Mutating a minibinder against a Bacillales XRE-family helix-turn-helix domain

Our target was the helix-turn-helix domain of an XRE-family transcriptional regulator: MRHWLIIARTEGEVSFTQEEIATKVNVKRQYYGMIEKGTRTPSVSLAKRIANILNFNWVIFFDSKGNNMLLSEADLHRKSEYKSDIS

Our starting point was this 93-residue minibinder: SPRVNLARGVFKELQRMLASDDDDLEDFMDLFNVFMSTVSKVLNVEPGVSKKEKKEMRRMRKIAKKIKPKFIPKQKLLAALGGGKGAKAKNNQ

Folding the sequences together gives this model.
């Protein structure tokens, strides 16, 4: 489970459903769901597109330590400081 | 070490890209450059890296240098180096 990715999608300045991200990066929702589960690793091209939308460094997808990247969580927290929005 | 972990994961993806034809040259080169830069930092800058880890990084770097010419089709490699047809010379002199 890539928890840092779930947090990036749900707790950023703009939150997205899995369907919304999948549509934006032109993959099936089920495939995006497997990326969040950690059962699939995205291509470099897909990793860059996801990271651009969710505003993190795409190389995190390829770290062998896996899912414990608090940097993305901290970045998302910092961006949510613009809390004029609720969702 | 964070850089050792990154180098290991990036190396695995370079090997996957070699086994698949779905990735373009720009994406491969971006990842290859991340790998080479990361390994260089592990070998030259990062404190607390064991002899075993450095040996692993040198081995992986040697293998990655072989992956690059296998991944890039000759035409793509020649285009990246400014060549068209003819592998060595752009001109026929």
């Amino acid at each position: 489970m890539r928890h840092w990715l779930i947090i990036a999608r749900t707790e950023g300045e703009v939150s997205f459903t899995q369907e919304e991200i999948a549509t934006k990066v032109n993959v099936k929702r089920q495939y995006y769901g497997m990326i969040e589960k950690g059962t699939r690793t995205p291509s470099v091209s897909l990793a860059k597109r996801i990271a651009n939308i969710l505003n993190f460094n795409w190389v995190i997808f390829f770290d062998s330590k896996g899912n414990n990247m608090l940097l993305s969580e901290a970045d998302l927290h910092r961006k949510s400081e613009y809390k004029s929005d609720i969702s | 070490s964070p850089r050792v972990n990154l180098a290991r994961g990036v190396f695995k993806e370079l090997q996957r890209m070699l086994a698949s034809d779905d990735d373009d040259l720009e994406d491969f080169m971006d990842l290859f450059n991340v790998f080479m830069s990361t390994v260089s930092k592990v070998l030259n800058v990062e404190p607390g890296v064991s002899k075993k880890e450095k040996k692993e990084m040198r081995r992986m770097r040697k293998i990655a240098k072989k992956i690059k010419p296998k991944f890039i089709p000759k035409q793509k490699l020649l285009a990246a180096l400014g060549g068209g047809k003819g592998a060595k010379a752009k001109n026929n002199q």

The site on the target combined a hydrophobic patch, V44, W58, V59 and F62, with polar neighbours, including S45, K48 and the loop from D63 to K65. The binder's first helix lay along that loop and F62. Its second covered V44, W58 and V59, with binder residues D27 and D30 forming salt bridges to target K48.

Every structure and change in binding you will meet here was computed, and none was measured. We compared each variant with the best design so far, which we call the template.

1. We began with V10L and E13Q together, both in the first helix. V10 had a backbone hydrogen bond to target F62, and E13 rested against the same residue. Introduced into this binder, the pair was a predicted improvement for binding, and it became the template. The binder shifted, L10 only grazed target V59 and F62, and Q13 kept the contact with F62. A neutral amide may suit that aromatic neighbour better than a charge, but this variant could not separate the two mutations.

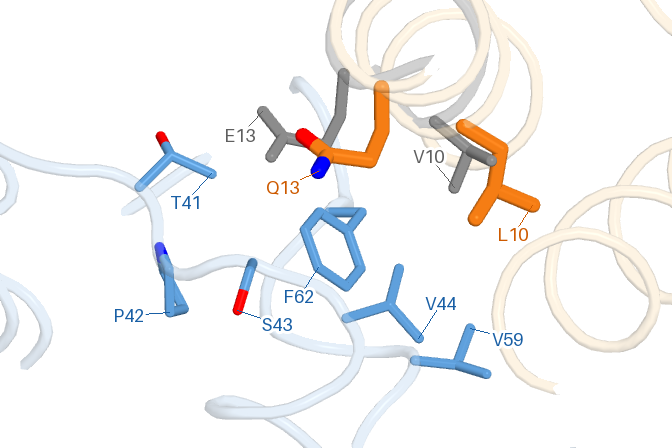
V10L and E13Q near target V44, V59 and F62, with the old binder laid onto the new pose, old side chains gray, new ones orange and target residues blue. Throughout, dashed lines are the polar contacts of just the one model drawn; some don't hold up in repeat predictions, and the text doesn't count them.

2. K41R changed a second-helix lysine that had no lasting contact with the target. The variant showed essentially unchanged predicted binding, so we kept the template. The arginine brushed target S84 and D85, apparently too lightly to profit from the opposite charge on D85.

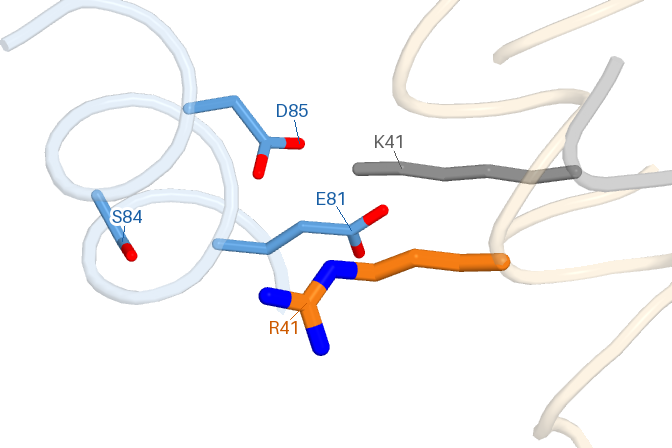
K41R with target E81, S84 and D85.

3. N91E added a negative charge in the binder's tail, where the asparagine had no regular partner on the target. Predicted affinity came out about level, and the template stood. The glutamate found no partner either, which probably explains the indifference.

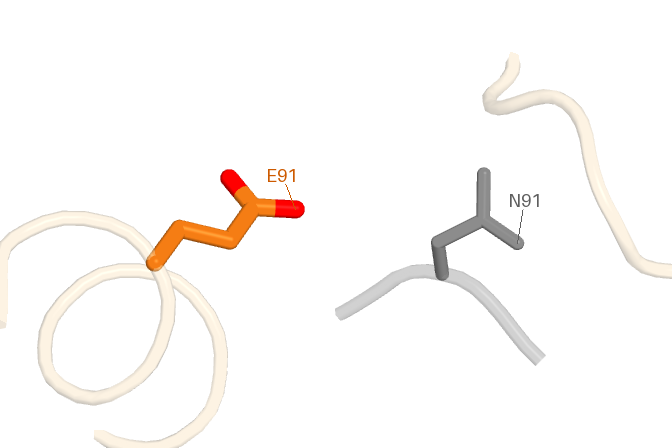
N91E, with the old binder laid onto the new pose and no target residue near enough to draw.

4. E26Y replaced a second-helix glutamate that just reached target K48. As far as predicted binding went, it was neutral, and we left it behind. The tyrosine made no sustained contact. Binder D27 and D30 were the real partners of K48, so this extra acid was probably dispensable.

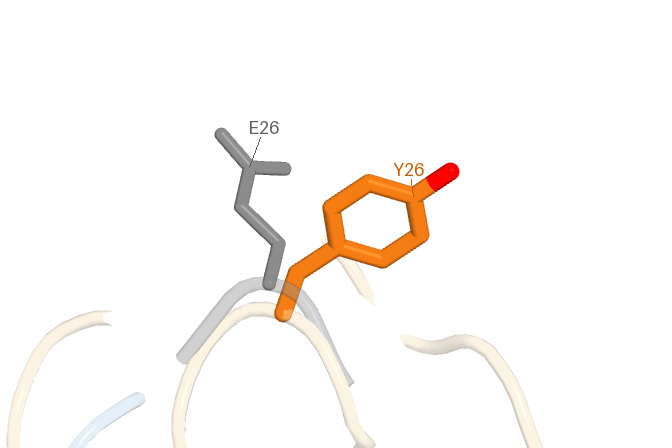
E26Y, with no target residue near enough to draw.

5. L6F enlarged a first-helix leucine that nestled against target V59 and D63. The mutation was a predicted setback for binding, so leucine stayed. The phenylalanine kept those neighbours and added target F62, as did binder L31, while the pose moved. More contact was no help here, perhaps because the rigid ring could fit only by displacing the binder.

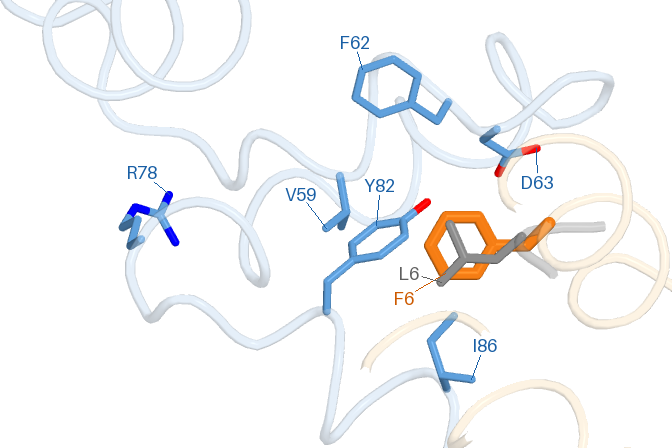
L6F with target V59, F62, D63 and Y82.

6. N5P came near the start of the first helix, where the asparagine hydrogen-bonded through its backbone to target S64 and leaned on K65. The variant showed improved predicted binding and became the template. Proline preserved those interactions, and binder V34 regained a contact with target W58. Proline is well suited to the first turn of a helix, and its ring may have held the backbone ready for S64.

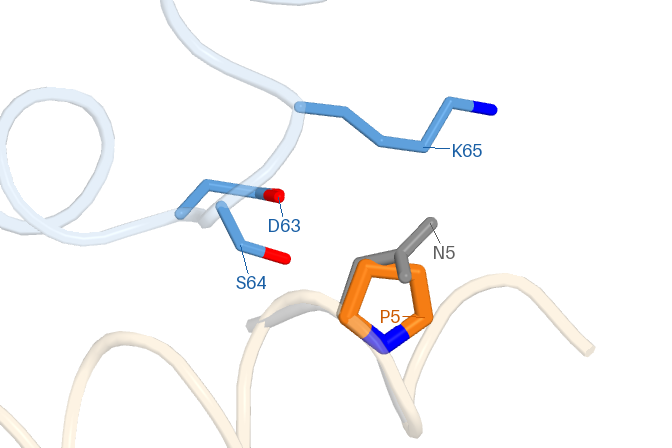
N5P with target D63, S64 and K65.

7. G9E put a charged side chain on a first-helix glycine that lightly touched target F62 and S64. Predicted affinity went down, and we kept the glycine. E9 and binder L10 both pressed against F62, but the binder moved and P5 lost its hydrogen bonds to S64. The likely lesson was that glycine let the helix approach closely enough to make those bonds.

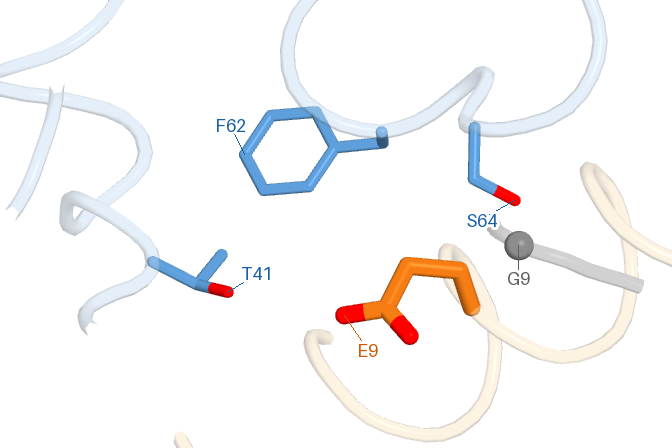
G9E with target T41, F62 and S64.

8. K41E reversed the charge of the second-helix lysine, which in this template skimmed target S84 and D85. For binding, the mutation was predicted to be neutral, and the template stayed. The glutamate held no stable contact. With lysine, arginine and glutamate all faring alike, charge seemed to matter little here.

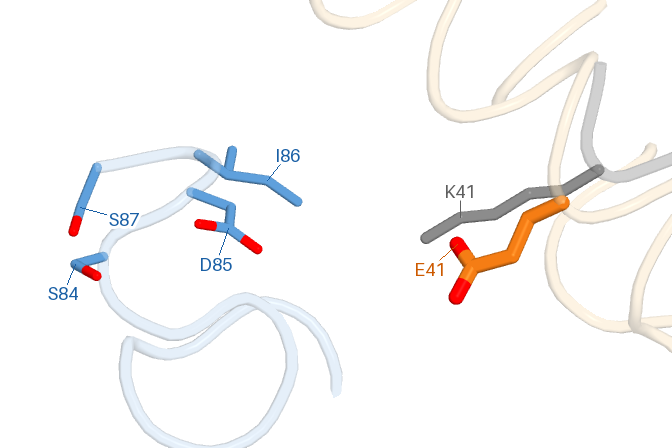
K41E with target S84, D85, I86 and S87.

9. L31G removed a second-helix side chain that sat against target V44 and W58. In this binder it was a setback for predicted binding, and we discarded it. Glycine retained only a faint contact with W58, and the pose changed. The mutation probably left a gap over the hydrophobic patch, and glycine may also have loosened the helix.

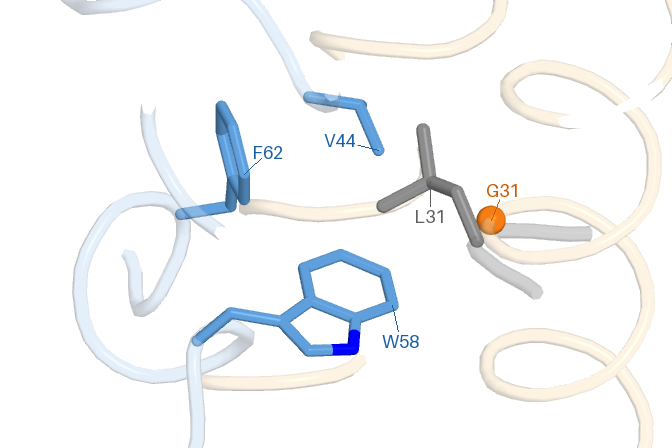
L31G with target V44, W58 and F62.

10. R3Y and T38F brought in two aromatic rings. R3, in the first helix, had grazed target D85, while T38, in the second, had no persistent contact. The variant showed reduced predicted binding, so neither mutation was kept. Y3 had no regular partner, F38 only brushed target V59, and the binder shifted, settling L10 against target V59 and F62. The added bulk may have disturbed the fit, though we could not blame either ring alone.

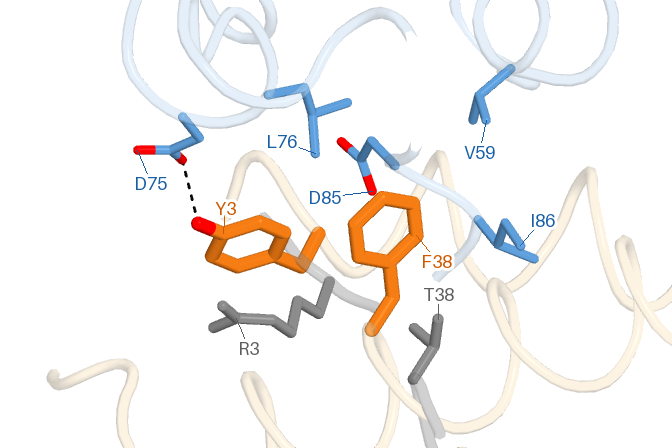
R3Y and T38F with target V59, D75, L76, D85 and I86.

11. P5Q replaced the proline that hydrogen-bonded to target S64 and lay against K65. Predicted affinity fell, and proline remained. Glutamine made only glancing contact with both residues, and the hydrogen bonds were gone. That fitted the idea that proline's constrained backbone helped secure this end of the helix.

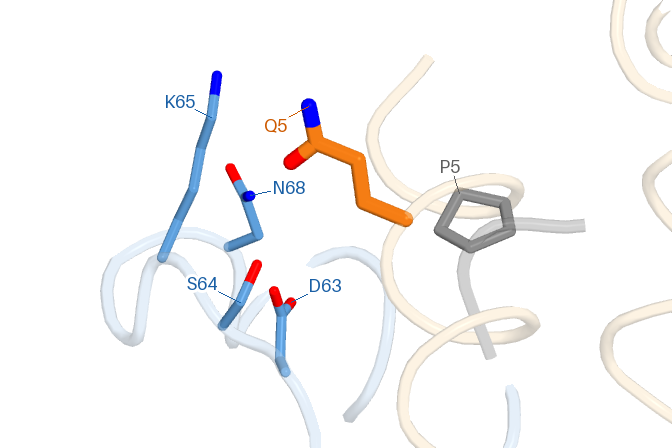
P5Q with target D63, S64, K65 and N68.

12. L10M altered the first-helix leucine that lightly touched target V59 and F62. As far as binding the target went, it was predicted to be neutral, so we stayed with leucine. M10 made a backbone hydrogen bond to F62, while binder L6 lost its packing on V59 and binder V34 its packing on target W58. The gain and losses may have cancelled.

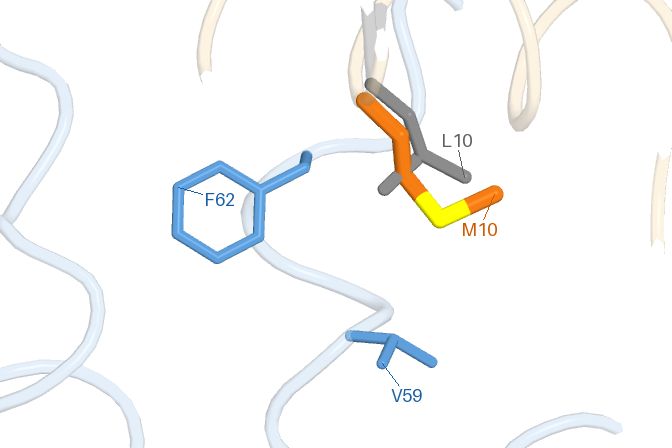
L10M with target V59 and F62.

13. D24S removed a negative charge from the loop between the binder's first two helices, where the aspartate had no lasting target contact. It was a predicted improvement for binding, and the variant became the template. Serine had no lasting contact either, so the contacts did not explain the gain. Less repulsion within this acidic stretch of the binder was one possibility.

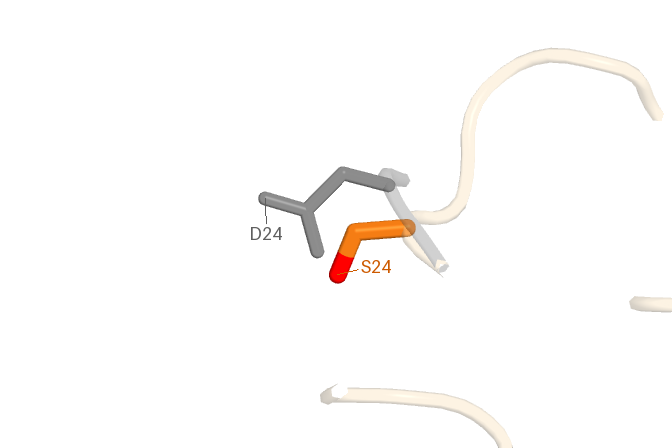
D24S, with no target residue near enough to draw.

14. Q13V and D23E came together. Q13, in the first helix, rested on target F62, and D23, in the loop, grazed target S43 and V44. The variant showed greatly reduced predicted binding, and we dropped both mutations. V13 still met F62, E23 brushed only S43, and binder L6 lost a contact with target Y82. Valine is short, branched and less comfortable in helices, which may have hurt, but D23E could also have been responsible.

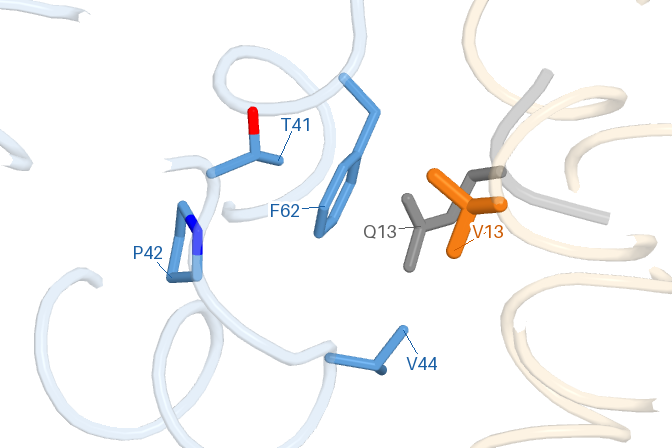
Q13V with target T41, P42, V44 and F62.

15. L10V restored the original residue in place of the leucine that skimmed target V59 and F62. Predicted affinity was about flat, and the template kept its leucine. Valine recovered the backbone hydrogen bond to F62. This pointed to E13Q as the likelier source of the gain in the first variant, although the background had since changed.

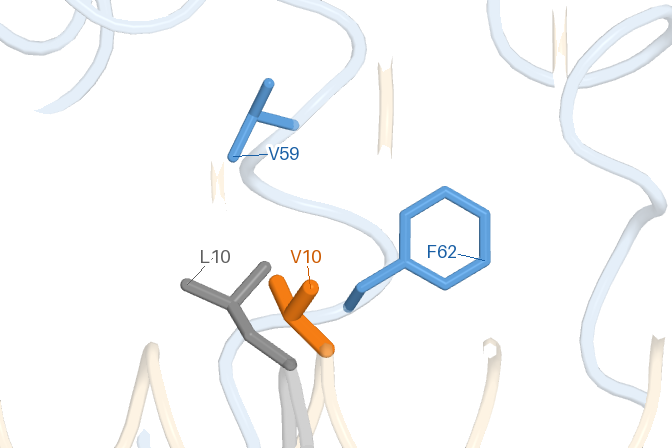
L10V with target V59 and F62.

16. P5N was another reversion, removing the proline that engaged target S64 and K65. For predicted binding it was detrimental, and proline stayed. Asparagine kept the hydrogen bonds to S64 but no longer leaned on K65. Since it had made both interactions earlier and still trailed proline, backbone rigidity seemed the more consistent explanation.

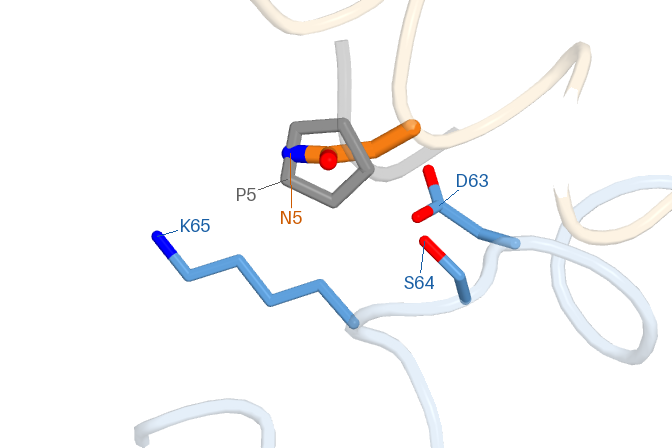
P5N with target D63, S64 and K65.

17. L10A trimmed away most of the leucine that lay lightly against target V59 and F62. Introduced into the template, it was a neutral change for predicted binding, and we did not adopt it. Alanine also made the backbone hydrogen bond to F62. With four side chains faring similarly, position 10 appeared to contribute little through packing.

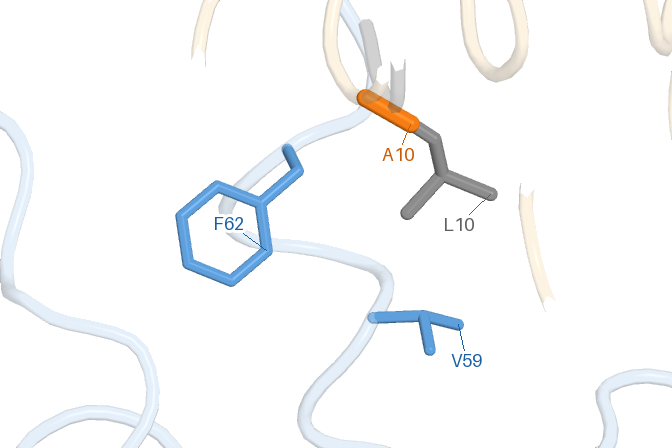
L10A with target V59 and F62.

18. R8Q neutralized a first-helix arginine that just touched target S64. The variant showed much the same predicted binding, so the template stood. Glutamine touched S64 just as lightly, suggesting that the positive charge had been doing little at the interface.

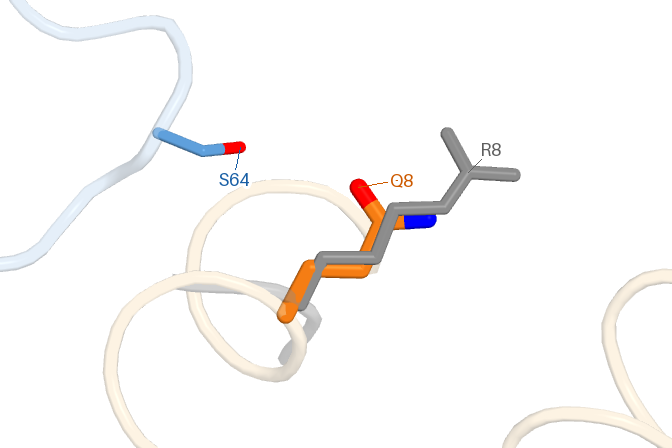
R8Q with target S64.

19. R8L made the same arginine, at the edge of target S64, hydrophobic. Predicted affinity again held about level, and we kept arginine. Leucine also grazed S64, and binder L10 settled against target F62 without evident benefit. Position 8 was probably too peripheral for its chemistry to matter.

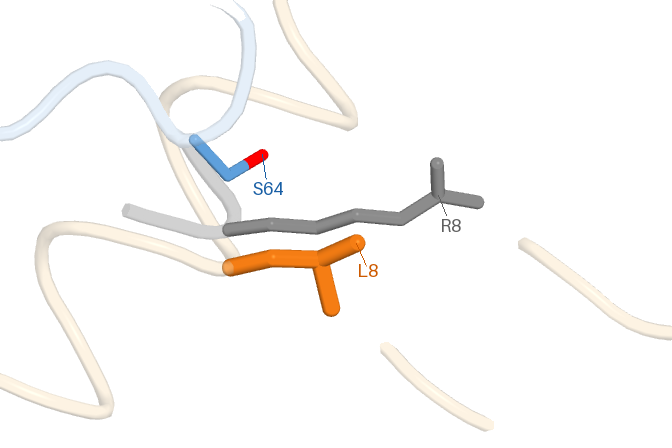
R8L with target S64.

The best design carried N5P, V10L, E13Q and D24S. It had a confidently modelled interface and far better predicted binding than our starting point: SPRVPLARGLFKQLQRMLASDDDSLEDFMDLFNVFMSTVSKVLNVEPGVSKKEKKEMRRMRKIAKKIKPKFIPKQKLLAALGGGKGAKAKNNQ

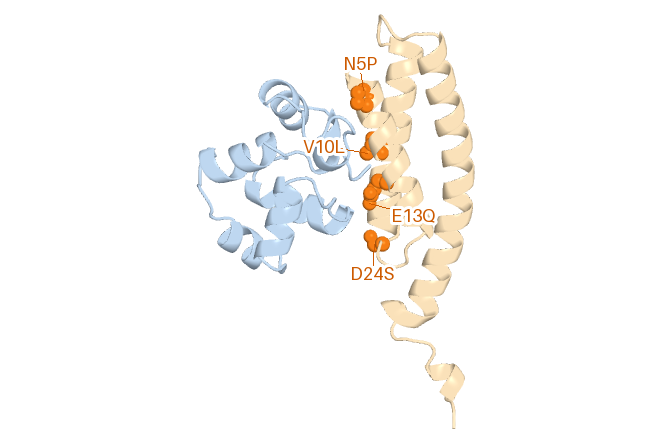
The final complex, with the target pale blue, the binder pale orange and side chains that differ from the start as orange spheres.

So what did this target want? On the first helix, the predictions favored proline at position 5, with its backbone bonded to target S64 and its ring against K65. They favored leucine over phenylalanine at 6, against target V59, D63 and Y82, and glycine over glutamate at 9. Glutamine at 13, on target F62, was the best-supported choice, although it was never tested alone. In the loop, they preferred serine to aspartate at 24, for reasons the contacts left open.

On the second helix, they favored keeping hydrophobic L31 over target V44 and W58. Binder M17 and V34 completed the cover of target V44 and V59, while acidic D27 and D30 paired with target K48. We never mutated those four, so their roles rested on the modelled structures alone.

Binder positions 8, 10, 26, 41 and 91 tolerated everything we tried. The predictions argued against replacing P5, stripping the side chain from L31, adding bulk at 6 or 9, and introducing the pairs R3Y with T38F or Q13V with D23E. Above all, they favored a close fit to the S64 loop and the hydrophobic patch over simply adding contacts.